A tryptophan in a loop is the most distinctive residue of this site on a nucleotidyltransferase domain-containing protein from Fusobacteriaceae. The rest of the site is formed by helices, strands and both ends of the chain, and the binder is a nanobody. All structures and changes in binding described here come from computation, not from measurement.

Target sequence: MINLNKLEEAKNRLVKEFSPKKIYIFGSYAWGEPNEDSDLDIMVLTKDCKNKIIEMRRGIKALRGIGFPKDIIVESEMEFKKNSKIENRIESDILERGYLIYENTN

Starting nanobody: EVQLVESGGGLVQPGGSLRLSCAASGRTSSIIGMAWFRQAPGQEREFVAGINLQSGSPLYADSVRGRFTNSRDNSKNTLYLQMNSLRAEDTAVYYCAAMTVDRYSDGTTSSLSNYWGQGTLVTVSS

Backbone model:
Amino acid sequence: MINLNKLEEAKNRLVKEFSPKKIYIFGSYAWGEPNEDSDLDIMVLTKDCKNKIIEMRRGIKALRGIGFPKDIIVESEMEFKKNSKIENRIESDILERGYLIYENTN
Amino acid sequence: EVQLVESGGGLVQPGGSLRLSCAASGRTSSIIGMAWFRQAPGQEREFVAGINLQSGSPLYADSVRGRFTNSRDNSKNTLYLQMNSLRAEDTAVYYCAAMTVDRYSDGTTSSLSNYWGQGTLVTVSS
Repeated sequence: MINLNKLEEAKNRLVKEFSPKKIYIFGSYAWGEPNEDSDLDIMVLTKDCKNKIIEMRRGIKALRGIGFPKDIIVESEMEFKKNSKIENRIESDILERGYLIYENTN
Repeated sequence: EVQLVESGGGLVQPGGSLRLSCAASGRTSSIIGMAWFRQAPGQEREFVAGINLQSGSPLYADSVRGRFTNSRDNSKNTLYLQMNSLRAEDTAVYYCAAMTVDRYSDGTTSSLSNYWGQGTLVTVSS
């Protein structure tokens, strides 16, 4: 089981960095024990995401020193919704098996 | 806060069946997922089966796929685990777990928590 204190801290850092619309966690790590080859996957949905590589690097920097293995994807909410309608995309997998852990409804 | 109480464990012969129950109480509206874990003596706790309460999707460990089935009473906060074709290696203490996300009045989520039951013993022995 992932250490939820560290996940909560990661969520708080990402909220501060991105002011996101939503944050999902997904992948086998979400419930299972991590192993040497697995990471917790985090999807950050923003209003705009013009350069996904730059935004991913912002996320990695924001979580530096957090103390658990993770992968971060940053994507616009519009792109996520569009891609989630396509079978075998990570976005559709997230809607089926991921957990929404943060949502800004304002 | 959420409380979880497991029941239904017992002694069963190989090839037999048991049905476990996990009753959730307290702030159950904040639960976003529930799962079963098990721990055999001298081993690490391992995931068995879960259900995503946001999507309704079940998830199973490979070792139990096709033999164990999650189900939930939609009107109650009770998770069931139907265990069929039981084997000696299924012997363990089975734990129920819940993941919660609390929401504040401003519409944002504020905290992520796990809750665990006390466990129920399943023994598969001839």

Numbering is sequential along each chain. In the starting model, the nanobody's Ala35, Phe37, Phe47 and Met99 surround target Trp31. CDR1 and CDR2 meet the target from Glu96 to Leu100, while CDR3 reaches its N-terminal helix, Ile101 and its C-terminal tail. Each mutant is compared with the parent sequence, the best design up to that point. Replaced residues always belong to the nanobody, and their contact partners to the target.

The first mutant has tyrosine in place of Asn52 in CDR2 and histidine in place of Gly107 in CDR3. Asn52 hydrogen-bonds to the Gly98 backbone and rests against Tyr99, while the Gly107 backbone bonds to Thr105. The mutant ranks far worse, with no reliable binding mode, and is discarded. Either ring may be too bulky for such a close approach.

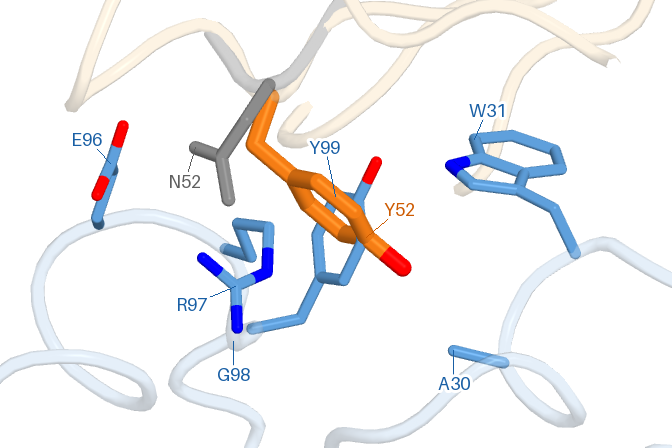
Tyrosine in place of Asn52, overlaid on the parent pose near target Gly98 and Tyr99, with the old side chain gray, the new one orange and target residues blue. The close-ups each come from a single predicted structure, whose polar contacts are dashed; the text goes by what most predictions agree on, which may be fewer bonds.

The second mutant puts valine in place of Ser57 in CDR2, and leucine in place of Met99 and isoleucine in place of Leu112 in CDR3. Ser57 bonds to the Glu96 backbone, Met99 lies against Trp31, and Leu112 contacts Leu7 and Ile101, with a backbone bond to Glu8. Predicted affinity increases, and this becomes the parent sequence. Val57 now meets Arg97, Leu99 grazes Leu4 and Leu7, and Ile112 contacts Leu4, Lys11 and Ile101 while keeping the Glu8 bond. The nanobody's Arg103 also gains a salt bridge to target Glu103, and its Asp106 bonds to target Thr105 and Asn106. CDR3 may be better seated, though no single change can take the credit.

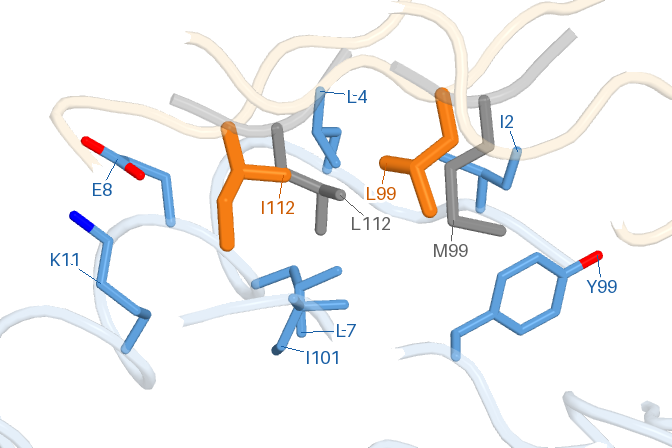
Isoleucine in place of Leu112 and leucine in place of Met99, with target Leu4, Leu7, Lys11 and Ile101.

Next come glutamate in place of Gln54, a CDR2 residue that touches Leu100 and bonds to its backbone, and leucine in place of Ile112, which contacts Leu4, Lys11 and Ile101. This mutant underperforms badly in silico and yields no dependable complex. Glutamate cannot donate a hydrogen bond as glutamine can, but the return to leucine could equally be responsible.

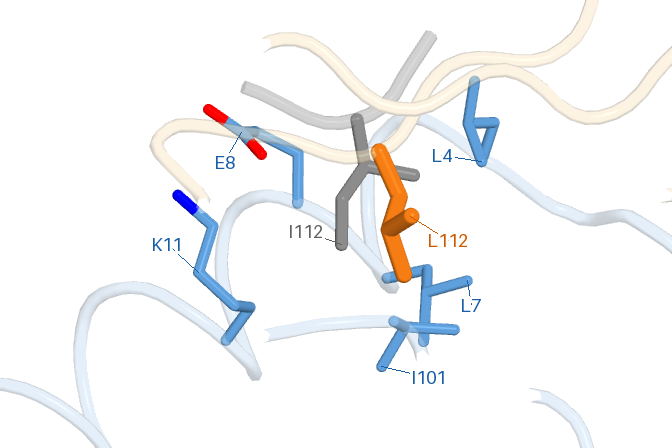
Leucine in place of Ile112, overlaid on the parent pose near target Leu4, Lys11 and Ile101.

Another mutant carries valine in place of Leu59 in CDR2 and threonine in place of Asp106 in CDR3. Leu59 lies against Trp31, and Asp106 bonds to Thr105 and Asn106. The modelled interaction gets weaker, so the parent sequence stays. Neither new residue keeps a consistent contact, and the nanobody's Thr108 loses target Asn104 and Thr105. A looser hold on the target's tail is a plausible cause.

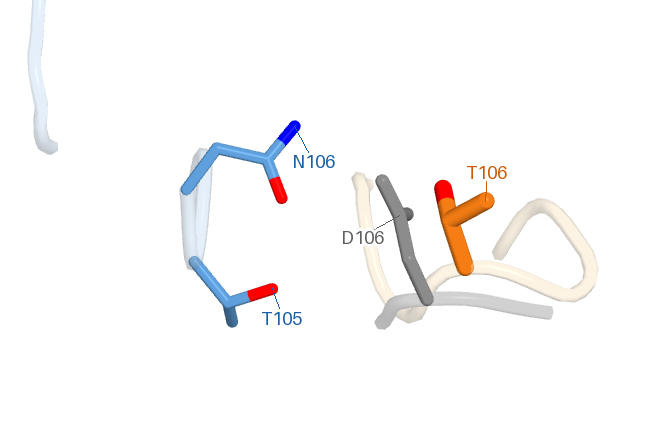
Threonine in place of Asp106, with target Thr105 and Asn106.

Within CDR2, alanine in place of Asn52 is paired with phenylalanine in place of Ser55. Asn52 here bonds to the backbone of Arg97 and Gly98, and Ser55 just reaches Glu96. The pair is predicted to be very harmful, and the complex cannot be modelled with confidence. Neither new side chain can hydrogen-bond to the target backbone, which may explain the loss.

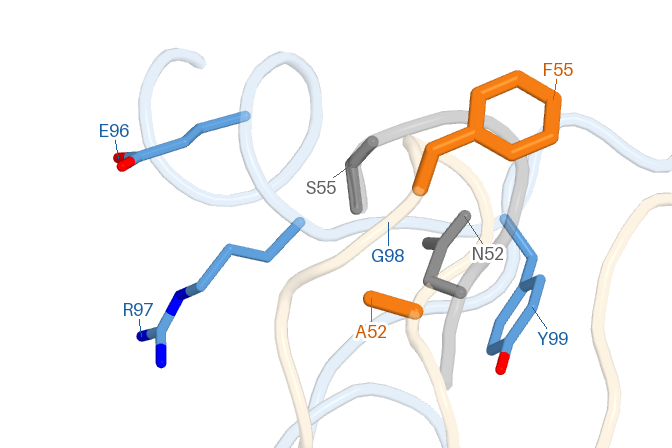
Alanine in place of Asn52 and phenylalanine in place of Ser55, overlaid on the parent pose near target Glu96 to Tyr99.

The next changes are leucine in place of Ile51, a CDR2 residue that skims Tyr99, and glycine in place of Asn114, a CDR3 residue resting on Leu4. The mutant outperforms the parent sequence in silico and replaces it. Leu51 still only skims Tyr99, and Gly114 has little contact with Leu4. The contacts do not explain the gain, although glycine might let CDR3 settle more easily.

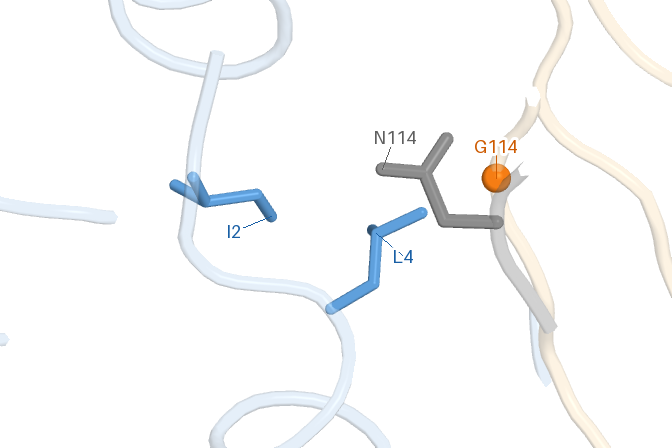
Glycine in place of Asn114, with target Ile2 and Leu4.

Tryptophan in place of Ile32 in CDR1 is then combined with asparagine in place of Arg103 in CDR3. Ile32 sits against Tyr99, and Arg103 forms the salt bridge to target Glu103. Predicted affinity decreases sharply, and no trustworthy pose emerges. Asparagine cannot supply the positive charge, and the indole may crowd Tyr99.

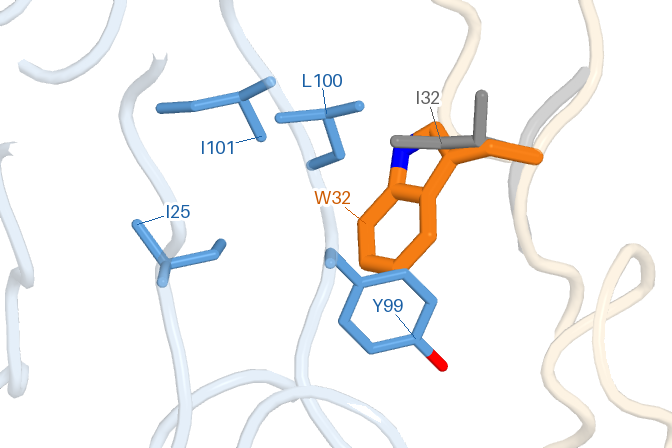
Tryptophan in place of Ile32, overlaid on the parent pose near target Tyr99, Leu100 and Ile101.

A further CDR3 mutant has leucine in place of Ala98, at the edge of Trp31, and glutamate in place of Ile112, which contacts Lys11 and Ile101. It ranks much worse, with its placement unresolved. A carboxylate probably suits the nonpolar surface around Ile101 poorly, and leucine may lack room beside Trp31.

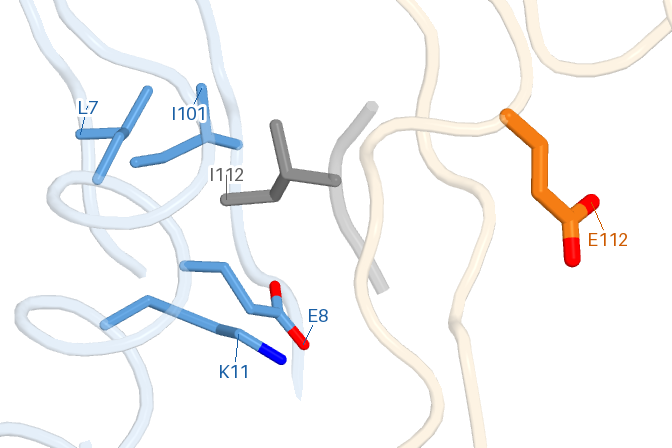
Glutamate in place of Ile112, overlaid on the parent pose near target Leu7, Glu8, Lys11 and Ile101.

Three changes follow together: isoleucine in place of Met34 in CDR1, isoleucine in place of Asn52, and arginine in place of Ile112. Met34 brushes Trp31, Asn52 bonds to Gly98, and Ile112 meets Lys11 and Ile101. The modelled interaction gets far weaker, without a credible arrangement of the chains. Likely costs are the missing amide at position 52 and a positive charge next to target Lys11.

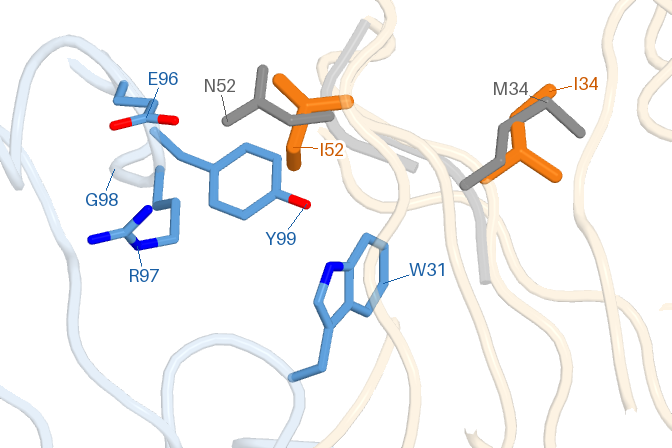
Isoleucine in place of both Asn52 and Met34, overlaid on the parent pose near target Trp31, Gly98 and Tyr99.

Isoleucine in place of Gly33 in CDR1 is tested alongside histidine in place of Gly107. The first glycine lightly touches Trp31 and Tyr99, the second Glu103 and Thr105. The combination is predicted to be strongly harmful and gives no reliable pose. Either glycine may provide clearance or a backbone shape that a larger residue cannot.

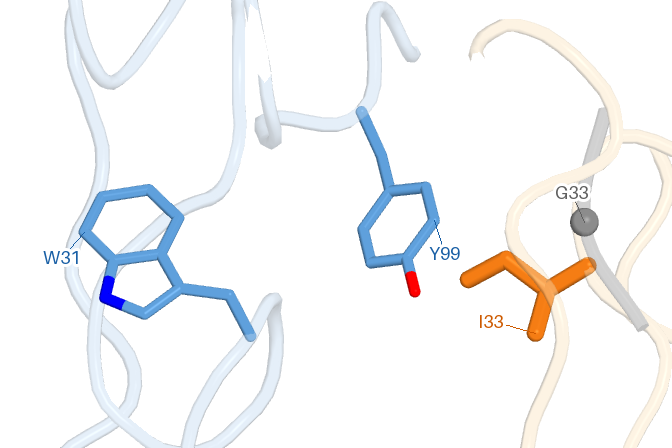
Isoleucine in place of Gly33, with target Trp31 and Tyr99.

The following mutant has leucine in place of Ile32, which contacts Tyr99, and valine in place of Leu59, which by now has no consistent partner. It ranks better and becomes the parent sequence. Leu32 reaches Ile101 as well as Tyr99, and Val59 grazes Arg97, although the nanobody's Gln54 lets go of target Leu100. Leucine's wider nonpolar contact may account for the gain. Val59 also appeared in the weaker Thr106 mutant, which suggests that threonine was the liability there, though the parent differed.

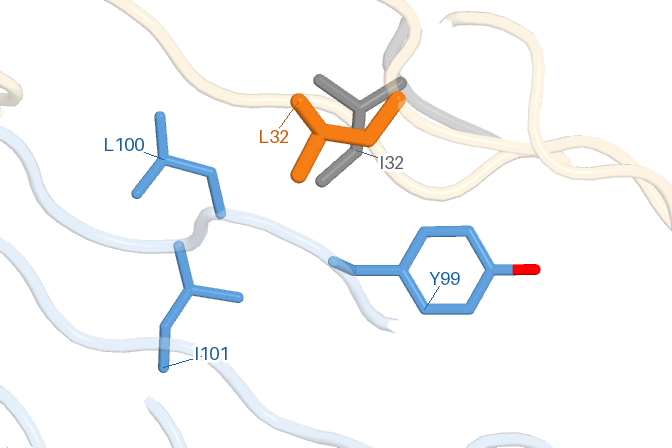
Leucine in place of Ile32, with target Tyr99, Leu100 and Ile101.

Alanine in place of Gly33, close to Trp31 and Tyr99, then accompanies leucine in place of Ile112, which contacts Leu7, Lys11 and Ile101. Predicted affinity decreases steeply. Ala33 presses against both aromatic rings, Leu112 loses Lys11, and the nanobody shifts. Its Leu32, Ser55 and Leu99 lose contact with target Ile101, Glu96 and Tyr99, respectively. Even a methyl group at position 33 may act as a wedge, but the change at 112 could also drive the shift.

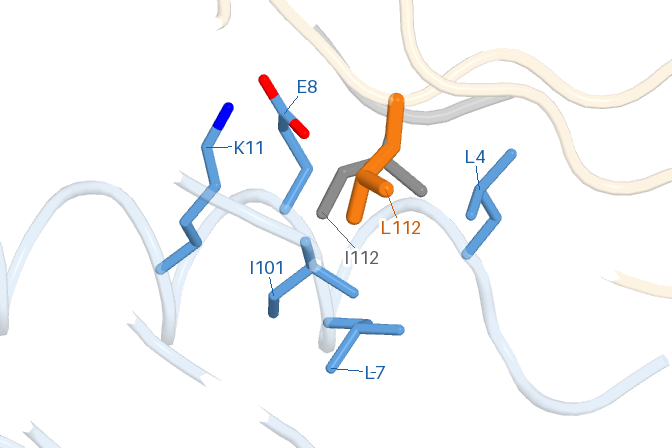
Leucine in place of Ile112, with target Leu7, Glu8, Lys11 and Ile101.

Lysine in place of Leu99, which lies against Trp31 and Tyr99, is also tried with leucine in place of Ile112, the partner of Leu7, Lys11 and Ile101. The mutant underperforms by a wide margin in silico, with no dependable pose. Burying a charge there is probably costly, and leucine may again fit position 112 less well.

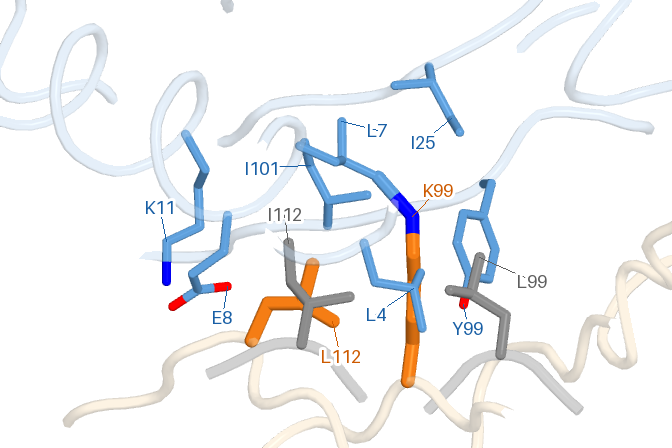
Leucine in place of Ile112 and lysine in place of Leu99, with target Leu7, Lys11, Tyr99 and Ile101.

Another pairing is valine in place of Met34, on the fringe of Trp31, and tyrosine in place of Asp106, which bonds to Thr105 and Asn106. It ranks far worse and cannot be placed confidently. As with threonine, losing aspartate may loosen the target's tail, while valine could disturb the nanobody's own core.

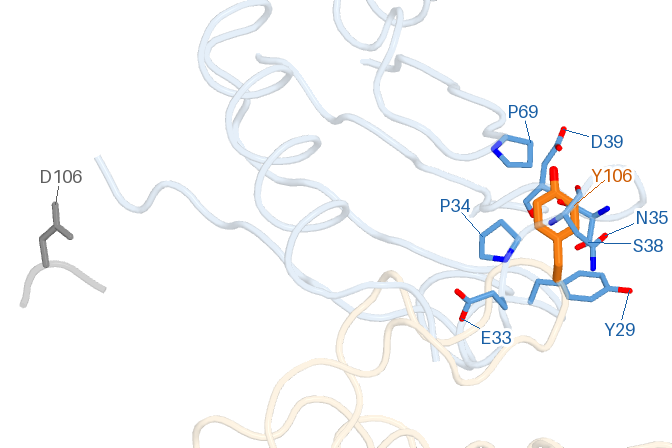
Tyrosine in place of Asp106, overlaid on the parent pose near target Tyr29, Glu33, Pro34 and Asn35.

Aspartate in place of Asn52, which bonds to Gly98, is combined with isoleucine in place of Leu99, which contacts Trp31 and Tyr99. The modelled interaction gets much weaker, and the binding mode becomes uncertain. Aspartate matches asparagine in size but cannot donate a hydrogen bond to a backbone carbonyl. Isoleucine's different branching may add to the loss.

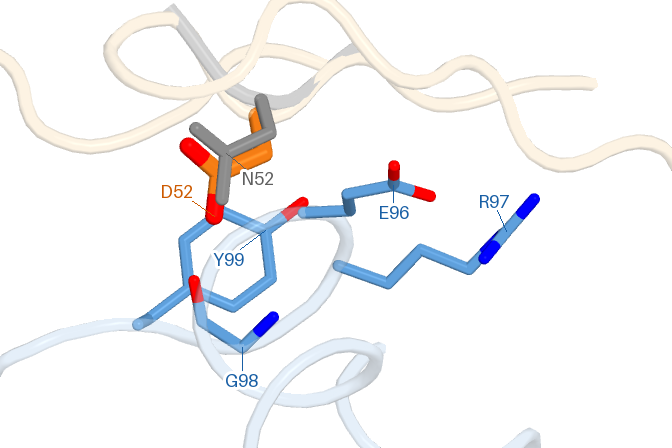
Aspartate in place of Asn52, overlaid on the parent pose near target Glu96 to Tyr99.

In CDR3, tyrosine in place of Ser110 comes with aspartate in place of Ser111. The Ser110 backbone bonds to Lys11, and Ser111 lightly touches Glu8 and Lys11. These changes are predicted to be very harmful, leaving no convincing complex. Tyrosine may be too large, and target Glu8 may repel the aspartate.

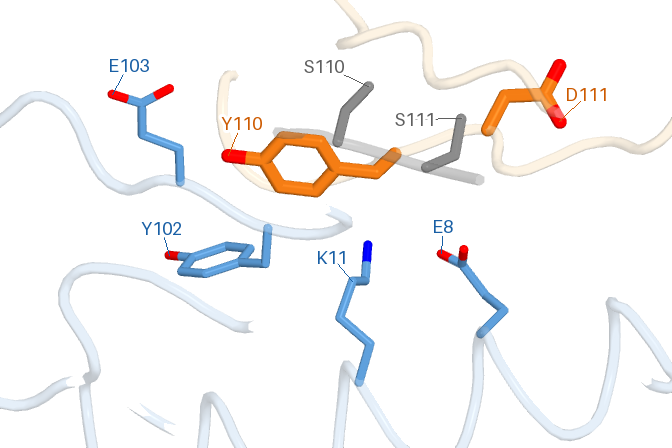
Tyrosine in place of Ser110 and aspartate in place of Ser111, overlaid on the parent pose near target Glu8 and Lys11.

The best design overall carries Leu32, Leu51, Val57, Val59, Leu99, Ile112 and Gly114. It ranks far better than the starting nanobody, and its interface is predicted with confidence.

Final nanobody: EVQLVESGGGLVQPGGSLRLSCAASGRTSSILGMAWFRQAPGQEREFVAGLNLQSGVPVYADSVRGRFTNSRDNSKNTLYLQMNSLRAEDTAVYYCAALTVDRYSDGTTSSISGYWGQGTLVTVSS

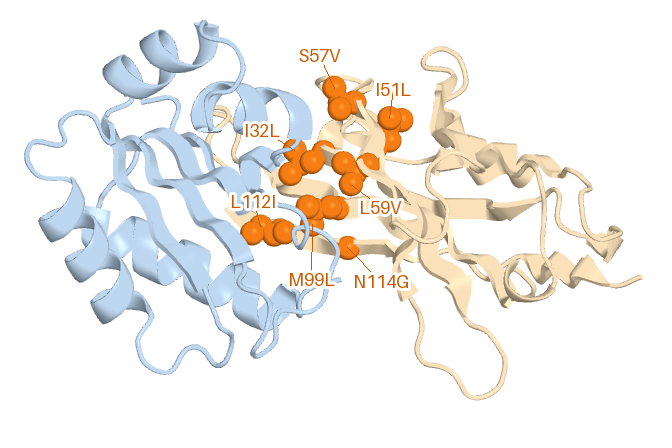
The final complex, with the target pale blue, the nanobody pale orange and side chains that differ from the start as orange spheres.

Because the changes always come in groups, preferences at single positions remain inferences. The predictions favor a nonpolar surface over target Trp31, Tyr99 and Ile101, supplied by the nanobody's Leu32, Ala35, Phe37, Phe47, Leu99 and Val101. They favor isoleucine at position 112, against target Leu7, Lys11 and Ile101. In CDR2, they favor asparagine at 52 and serine at 55 for bonds to the backbone of target Gly98 and Glu96, with Val57 alongside. In CDR3, Arg103 pairs with target Glu103, while Asp106, Thr108 and Thr109 hold the target's C-terminal stretch through hydrogen bonds.

On the nanobody, the predictions argue against replacing Asn52 or Asp106, enlarging Gly33 or Gly107, putting a charge at 99 or 112, and placing aromatic rings at 32, 55 or 110. The changes they favor are modest ones, mostly to aliphatic side chains, that leave the main polar anchors in place.